Client: How does a minibinder cover exposed leucines flanked by both acidic and basic side chains? That is the problem on this HTH cro/C1-type domain-containing protein from Actinomycetes.

Target: MDTTDQYTQEEIPLSPKGIGTWVRKRRQTLSITQQELATSTNVSRQAIARLEKGSPDVRLSTALDAIQALRGQGNGA

Starting binder: SKIDRKRLAREIENDGGWKALKKRRRVHSDKQMDALIKVMRKFLRRARKALKKAKSEKERDRLAKKATKRFAKEVDKIFQ

Predicted complex (target, then binder):
Amino acid sequence: MDTTDQYTQEEIPLSPKGIGTWVRKRRQTLSITQQELATSTNVSRQAIARLEKGSPDVRLSTALDAIQALRGQGNGA
Amino acid sequence: SKIDRKRLAREIENDGGWKALKKRRRVHSDKQMDALIKVMRKFLRRARKALKKAKSEKERDRLAKKATKRFAKEVDKIFQ
């Protein structure tokens, strides 16, 4: 596996699929379960699962709430 | 109808939001991501206002289109 700074070398496409992959990777890096993220963002676990899969039916608002929660966790801890 | 309001909210977010993001743009840094978060919040606030305060379908569509164009321009600035 590659060393540190993987994020700065990877491009994240601005699509439901690209954002969903980023959410899953960030959540796993922070050791947060799907349920914990769902609780933090006041949505269902199914909504987080759909977001991570890149479902086109996911609301942009759900994606934004998840992104903010995962960045706040990384910054505020 | 009532069920149309929920569907319309999803359509504005997806037609305006996800479509504006689907252009072949890539996030390369935490700073770009932070800027994107701010711009997405602004878009969602304006879309919510269009659904809540517009008194007609014509006014709603006009407000939603305006919010979408502004969002696309703001996203473009992040990646210039």

Consultant: Compare each mutant with the template, the best design so far. Structures and outcomes here come from prediction, not measurement. Mutated residues are the binder's; the partners they touch are the target's.

Client: L21 rests on L14, H28 on E11, and S29 has no steady partner. Is L21->T + H28->N + S29->F worth it?

Consultant: Probably not; predicted binding falls sharply. No reliable pose emerges, perhaps because threonine covers target L14 poorly.

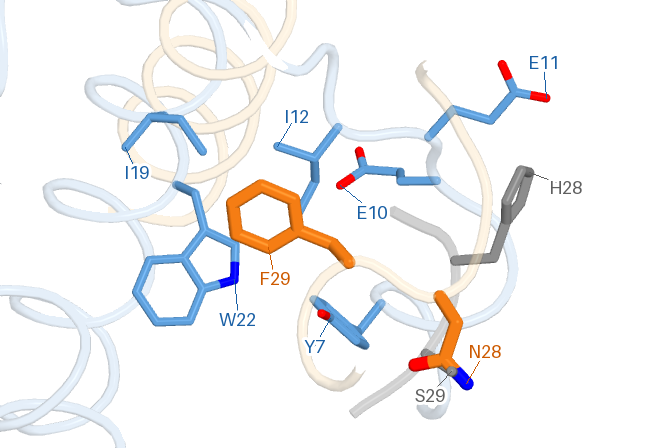
S29->F and H28->N overlaid on the template pose near target E11 and I12, with old side chains gray, new ones orange and target residues blue. In every panel, a dashed line is a polar contact in that particular model; the description keeps to bonds found in a majority of the models.

Client: R26 salt-bridges E11 and touches I12 and P13. Does L21->N + R26->H + H28->F improve binding?

Consultant: No, modelled binding is far worse, with no dependable pose. Losing a hydrophobic contact and a charge pair could explain it.

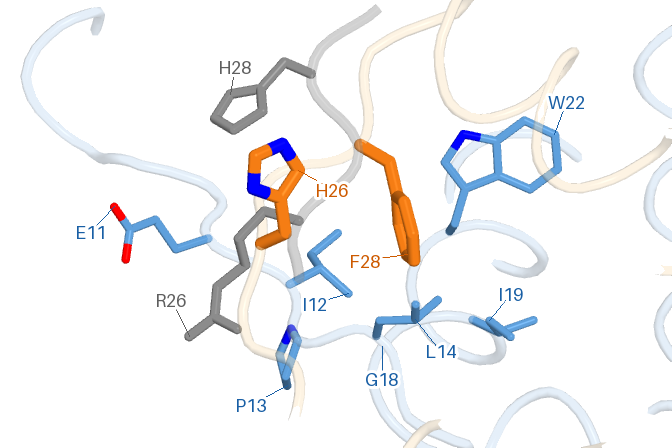
H28->F and R26->H near target E11, I12 and P13.

Client: E13 hydrogen-bonds to L60 and S61; D30 pairs with R71. Is E13->N + R26->K + D30->Q tolerated?

Consultant: No, predicted affinity drops. N13 keeps the hydrogen bonds, but the salt bridges to E11 and R71 vanish, a plausible cause.

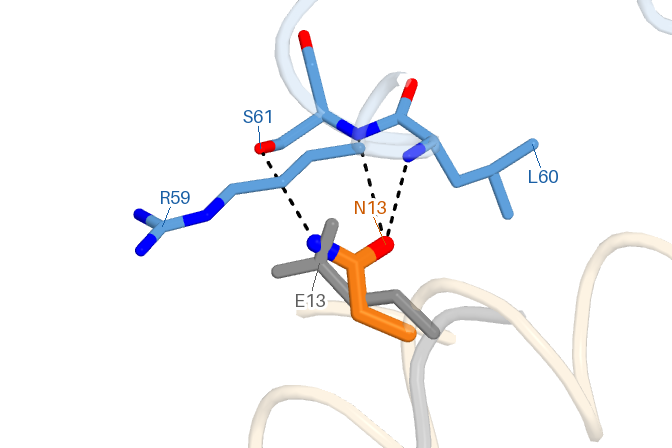
E13->N beside target R59, L60 and S61.

Client: V27 bonds backbone to backbone with I12 and touches L14; M33 meets W22, I67 and R71. Does E13->D + V27->H + M33->Q reduce affinity?

Consultant: Yes, greatly, in the prediction. Docking becomes uncertain, possibly because two greasy contacts turn polar.

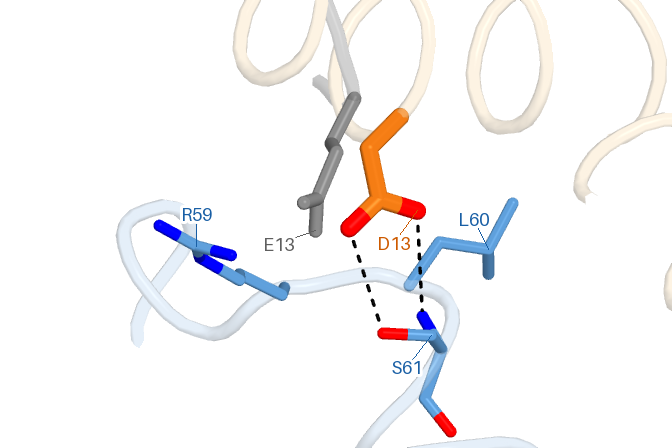
E13->D beside target R59, L60 and S61.

Client: A9 grazes R59, R41 grazes L64 and Q68, and F43 covers L60. Is A9->N + R41->Q + F43->L worthwhile?

Consultant: Probably not; binding is predicted to fall. Q41 meets L64, but the smaller L43 scarcely reaches L60 and binder L44 loses it, probably leaving that leucine less buried.

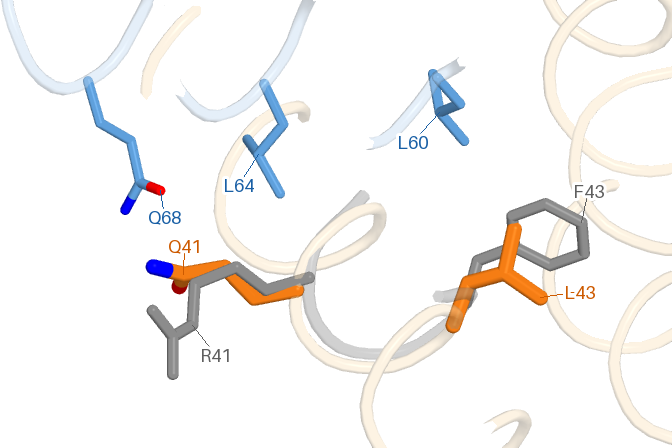
R41->Q and F43->L near target L60, L64 and Q68.

Client: N14 hydrogen-bonds to P56's backbone; M40 covers L60 and L64. Does N14->F + H28->G + M40->L strengthen binding?

Consultant: No, computed binding weakens. F14 spreads over P56 through R59 and L40 keeps both leucines, but G28 loses E11. Lost hydrogen bonds to target P56 and D57 may outweigh the added packing.

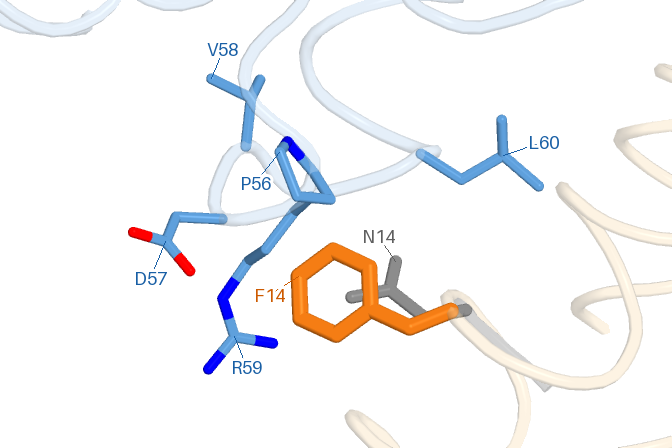
N14->F against target P56 through L60.

Client: K6 skims R59, K22 skims L14, and R24 has no regular partner. Does affinity survive K6->E + K22->R + R24->G?

Consultant: Yes, predicted affinity even improves, making this the template. E6, in the first helix, salt-bridges R59, R22 reaches P16, and G24 stays free. Replacing a like charge with an opposite one probably helps, though no mutation is isolated.

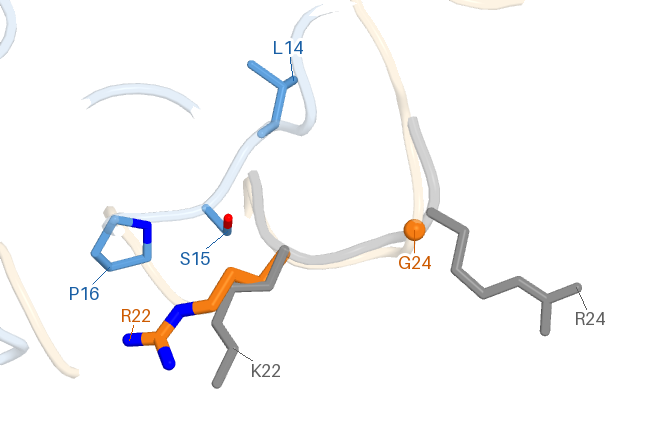
K22->R and R24->G near target L14, S15 and P16.

Client: I37, in the second helix, sits against L64, I67 and Q68. Does E6->K + S29->L + I37->F lower affinity?

Consultant: Yes, predicted affinity plunges, leaving no trustworthy pose. The starting binder docks with K6, so added bulk at 37 or 29 is the likelier culprit.

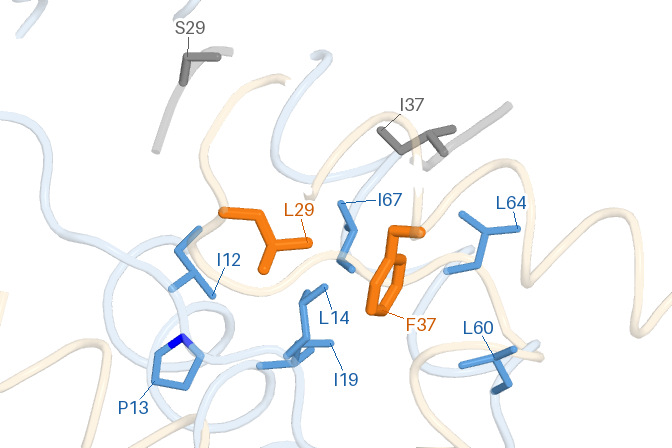
I37->F and S29->L overlaid on the template pose near target I12, L64 and I67.

Client: What about L21->Y + R22->E + F43->I, at the contacts with L14, P16 and L60? Worth it?

Consultant: Probably not; a large loss is expected. Placement is unresolved, but reshaping two hydrophobic contacts may spoil the fit.

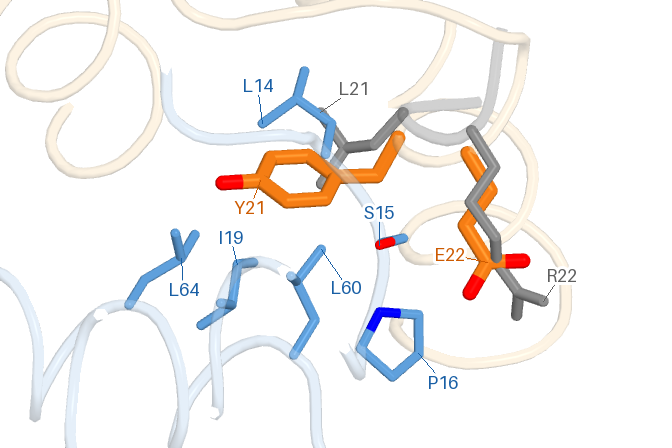
R22->E and L21->Y near target L14, S15 and P16.

Client: In the binder's loop, R22 touches P16, while R26 and H28 engage E11. Does R22->N + R26->S + H28->Y improve binding?

Consultant: Yes, according to the prediction, and this becomes the template. N22 meets S15, S26 hydrogen-bonds to E11, Y28 lies against E11, and binder F71 gains target L60. A small hydroxyl beside a ring may suit that glutamate, though the three mutations share the credit.

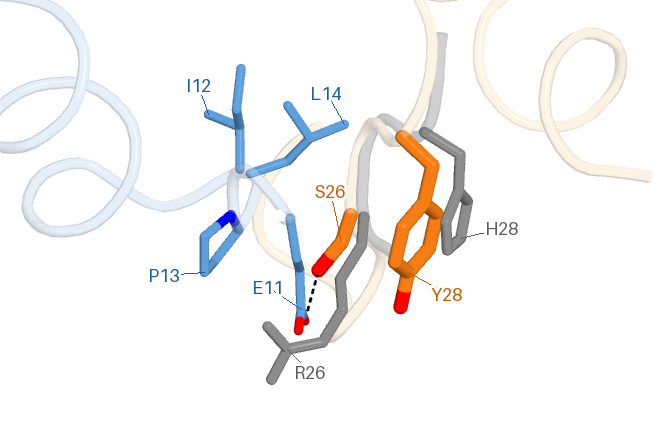
R26->S and H28->Y along target E11 through L14.

Client: V27 covers L14, while M33 now touches R71 and R41 touches L64. Is V27->A + M33->L + R41->Y tolerated?

Consultant: No, modelled affinity declines. L33 adds I67 and Y41 hydrogen-bonds to D65, but A27 loses L14 while keeping its backbone bond. Valine's side chain seems to matter.

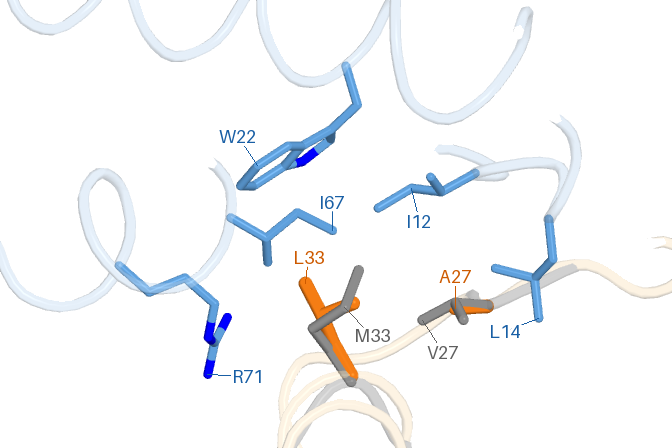
V27->A and M33->L near target I12, L14, I67 and R71.

Client: N14 now only brushes P56 through L60. Does N14->V + N22->R + V27->A reduce affinity?

Consultant: Yes, a steep drop is predicted. V14 touches D57, R22 gives up S15, and A27 again loses target L14. That may contribute, but the contacts don't explain the larger fall.

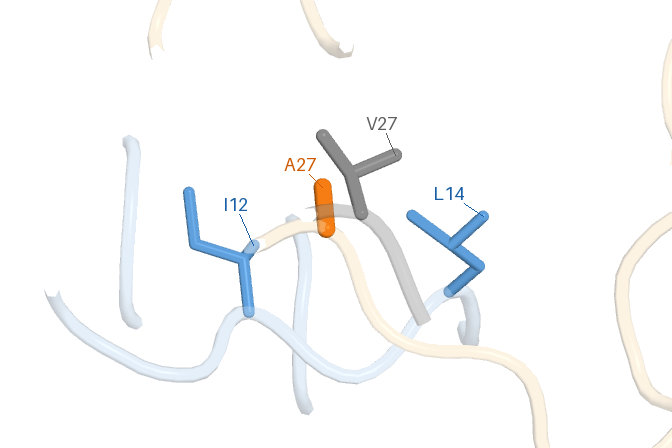
V27->A beside target I12 and L14.

Client: I'm considering L21->I + S26->E + F43->L, where the template meets L14, E11 and L60. Worth it?

Consultant: Probably not; computed binding falls heavily. I21 retains L14, but E26 puts negative charge beside E11 and L43 leaves L60. Repulsion and lost packing probably combine.

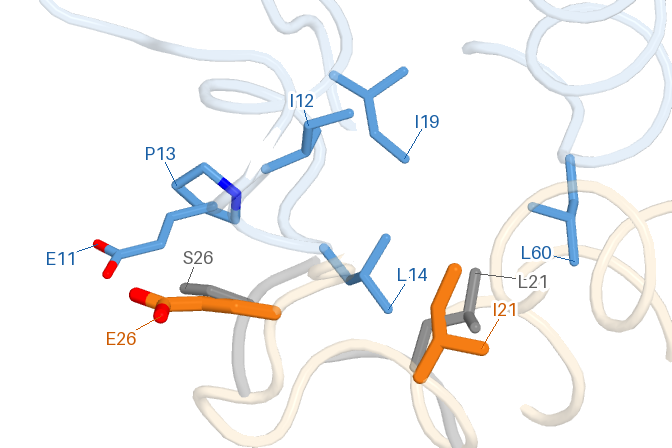
S26->E and L21->I near target E11, I12 and L14.

Client: Besides its hydrogen bonds, E13 now salt-bridges R59. Does E13->Q + L21->Y + Y28->Q help binding?

Consultant: No, predicted binding is much worse, without a credible pose. Glutamine cannot form that salt bridge, and tyrosine may fit poorly against target L14.

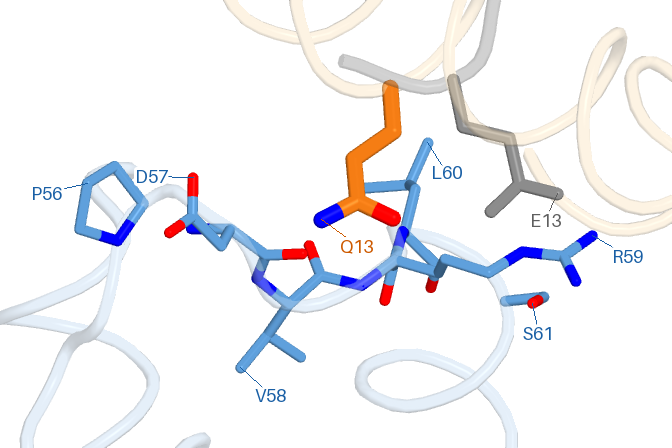
E13->Q overlaid on the template pose near target R59, L60 and S61.

Client: G17 grazes L60. W18 nestles among P16, I19, L60 and A63, hydrogen-bonding to V58's backbone. Is G17->A + W18->F + F43->I tolerated?

Consultant: No, much of the expected affinity is lost. A17 still grazes L60, but F18, lacking the indole NH, loses the V58 bond along with A63, and I43 leaves L60. Both losses plausibly contribute.

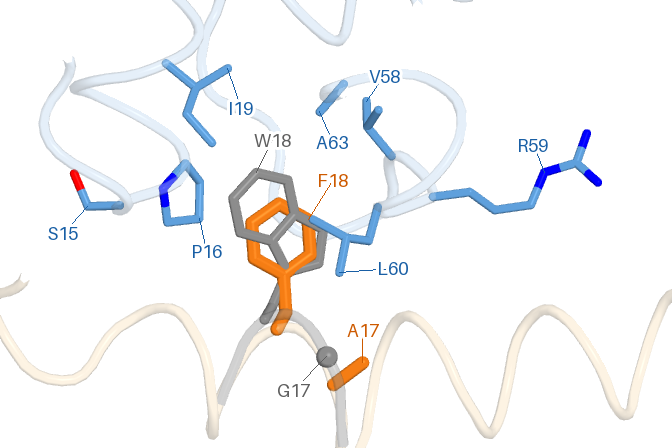
W18->F and G17->A near target P16, I19, V58 and L60.

Client: Does L21->K + S26->Y + D30->I, at the contacts with L14, E11 and R71, weaken affinity?

Consultant: Yes, severely, the prediction says, and no clear pose remains. Placing charge against a leucine while removing R71's acidic partner at 30 is probably costly.

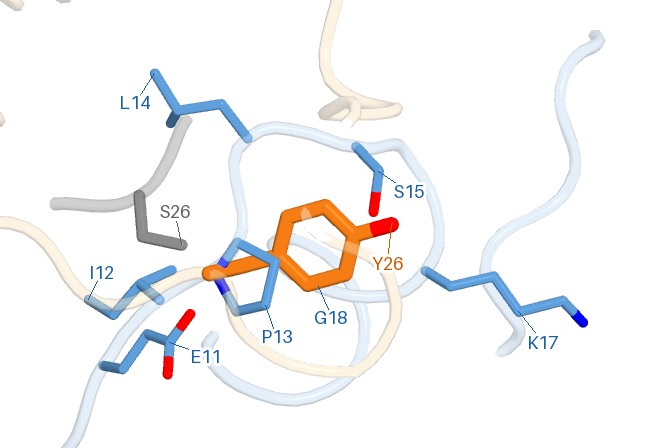
S26->Y overlaid on the template pose near target E11, I12 and P13.

Client: Is L21->V + S26->D + I37->T worth trying, against L14, E11 and the helix bearing L64?

Consultant: Probably not; modelled binding drops steeply and the pose is uncertain. Two hydrophobic side chains shrink, and aspartate may repel target E11.

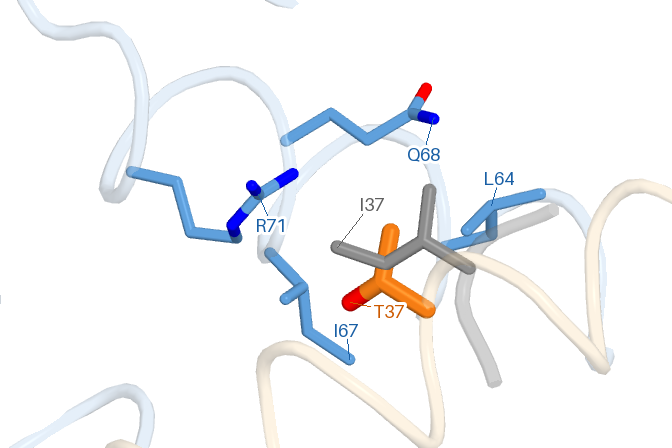
I37->T near target L64, I67, Q68 and R71.

Client: V27 holds I12 and L14, M40 covers L60 and L64, and L44 meets S61 and L64. Does V27->D + M40->E + L44->I improve binding?

Consultant: No, predicted binding is far poorer. D27 and I44 lose steady contact, although E40 hydrogen-bonds to S61's backbone. Carboxylates probably pay too much for shedding water against leucines.

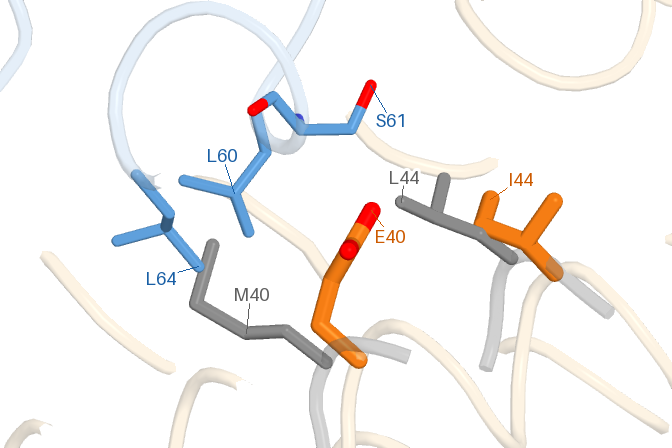
M40->E and L44->I near target L60, S61 and L64, with the template overlaid on the mutant's pose.

Client: Which design comes out best?

Consultant: The one carrying K6->E + K22->N + R24->G + R26->S + H28->Y, predicted to bind far better than the start.

Its sequence: SKIDRERLAREIENDGGWKALNKGRSVYSDKQMDALIKVMRKFLRRARKALKKAKSEKERDRLAKKATKRFAKEVDKIFQ

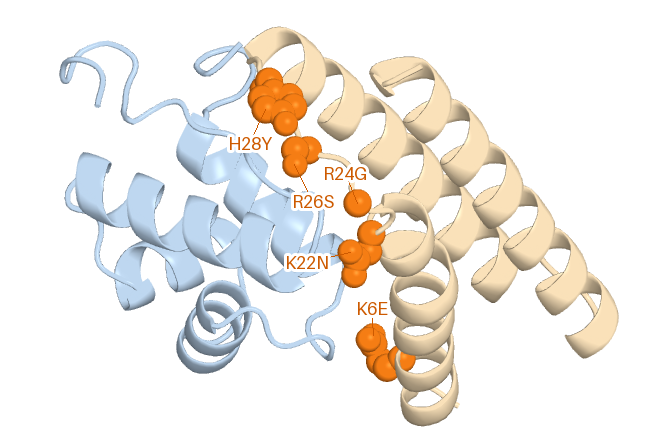
The final complex, with the target pale blue, the binder pale orange and side chains differing from the start as orange spheres.

Client: So what does this target want?

Consultant: The predictions favor a closely fitted hydrophobic center, though mutations in threes leave individual roles inferred. Binder L21 and V27 cover target L14. Binder W18, M40 and F43 surround target L60, with W18 also donating a hydrogen bond, and binder I37 and L44 cover target L64.

Around that center, they favor binder acids facing target arginines: E6 and E13 at R59, D30 and D34 at R71. In the binder's loop, small polar S26 and aromatic Y28 meet target E11, while R25 and V27 pair with the target's backbone.

They disfavor acids at binder position 26, charges against the leucines, and smaller side chains at 18, 27 or 43. Every mutant replacing binder L21 is predicted to bind far worse, even with isoleucine there.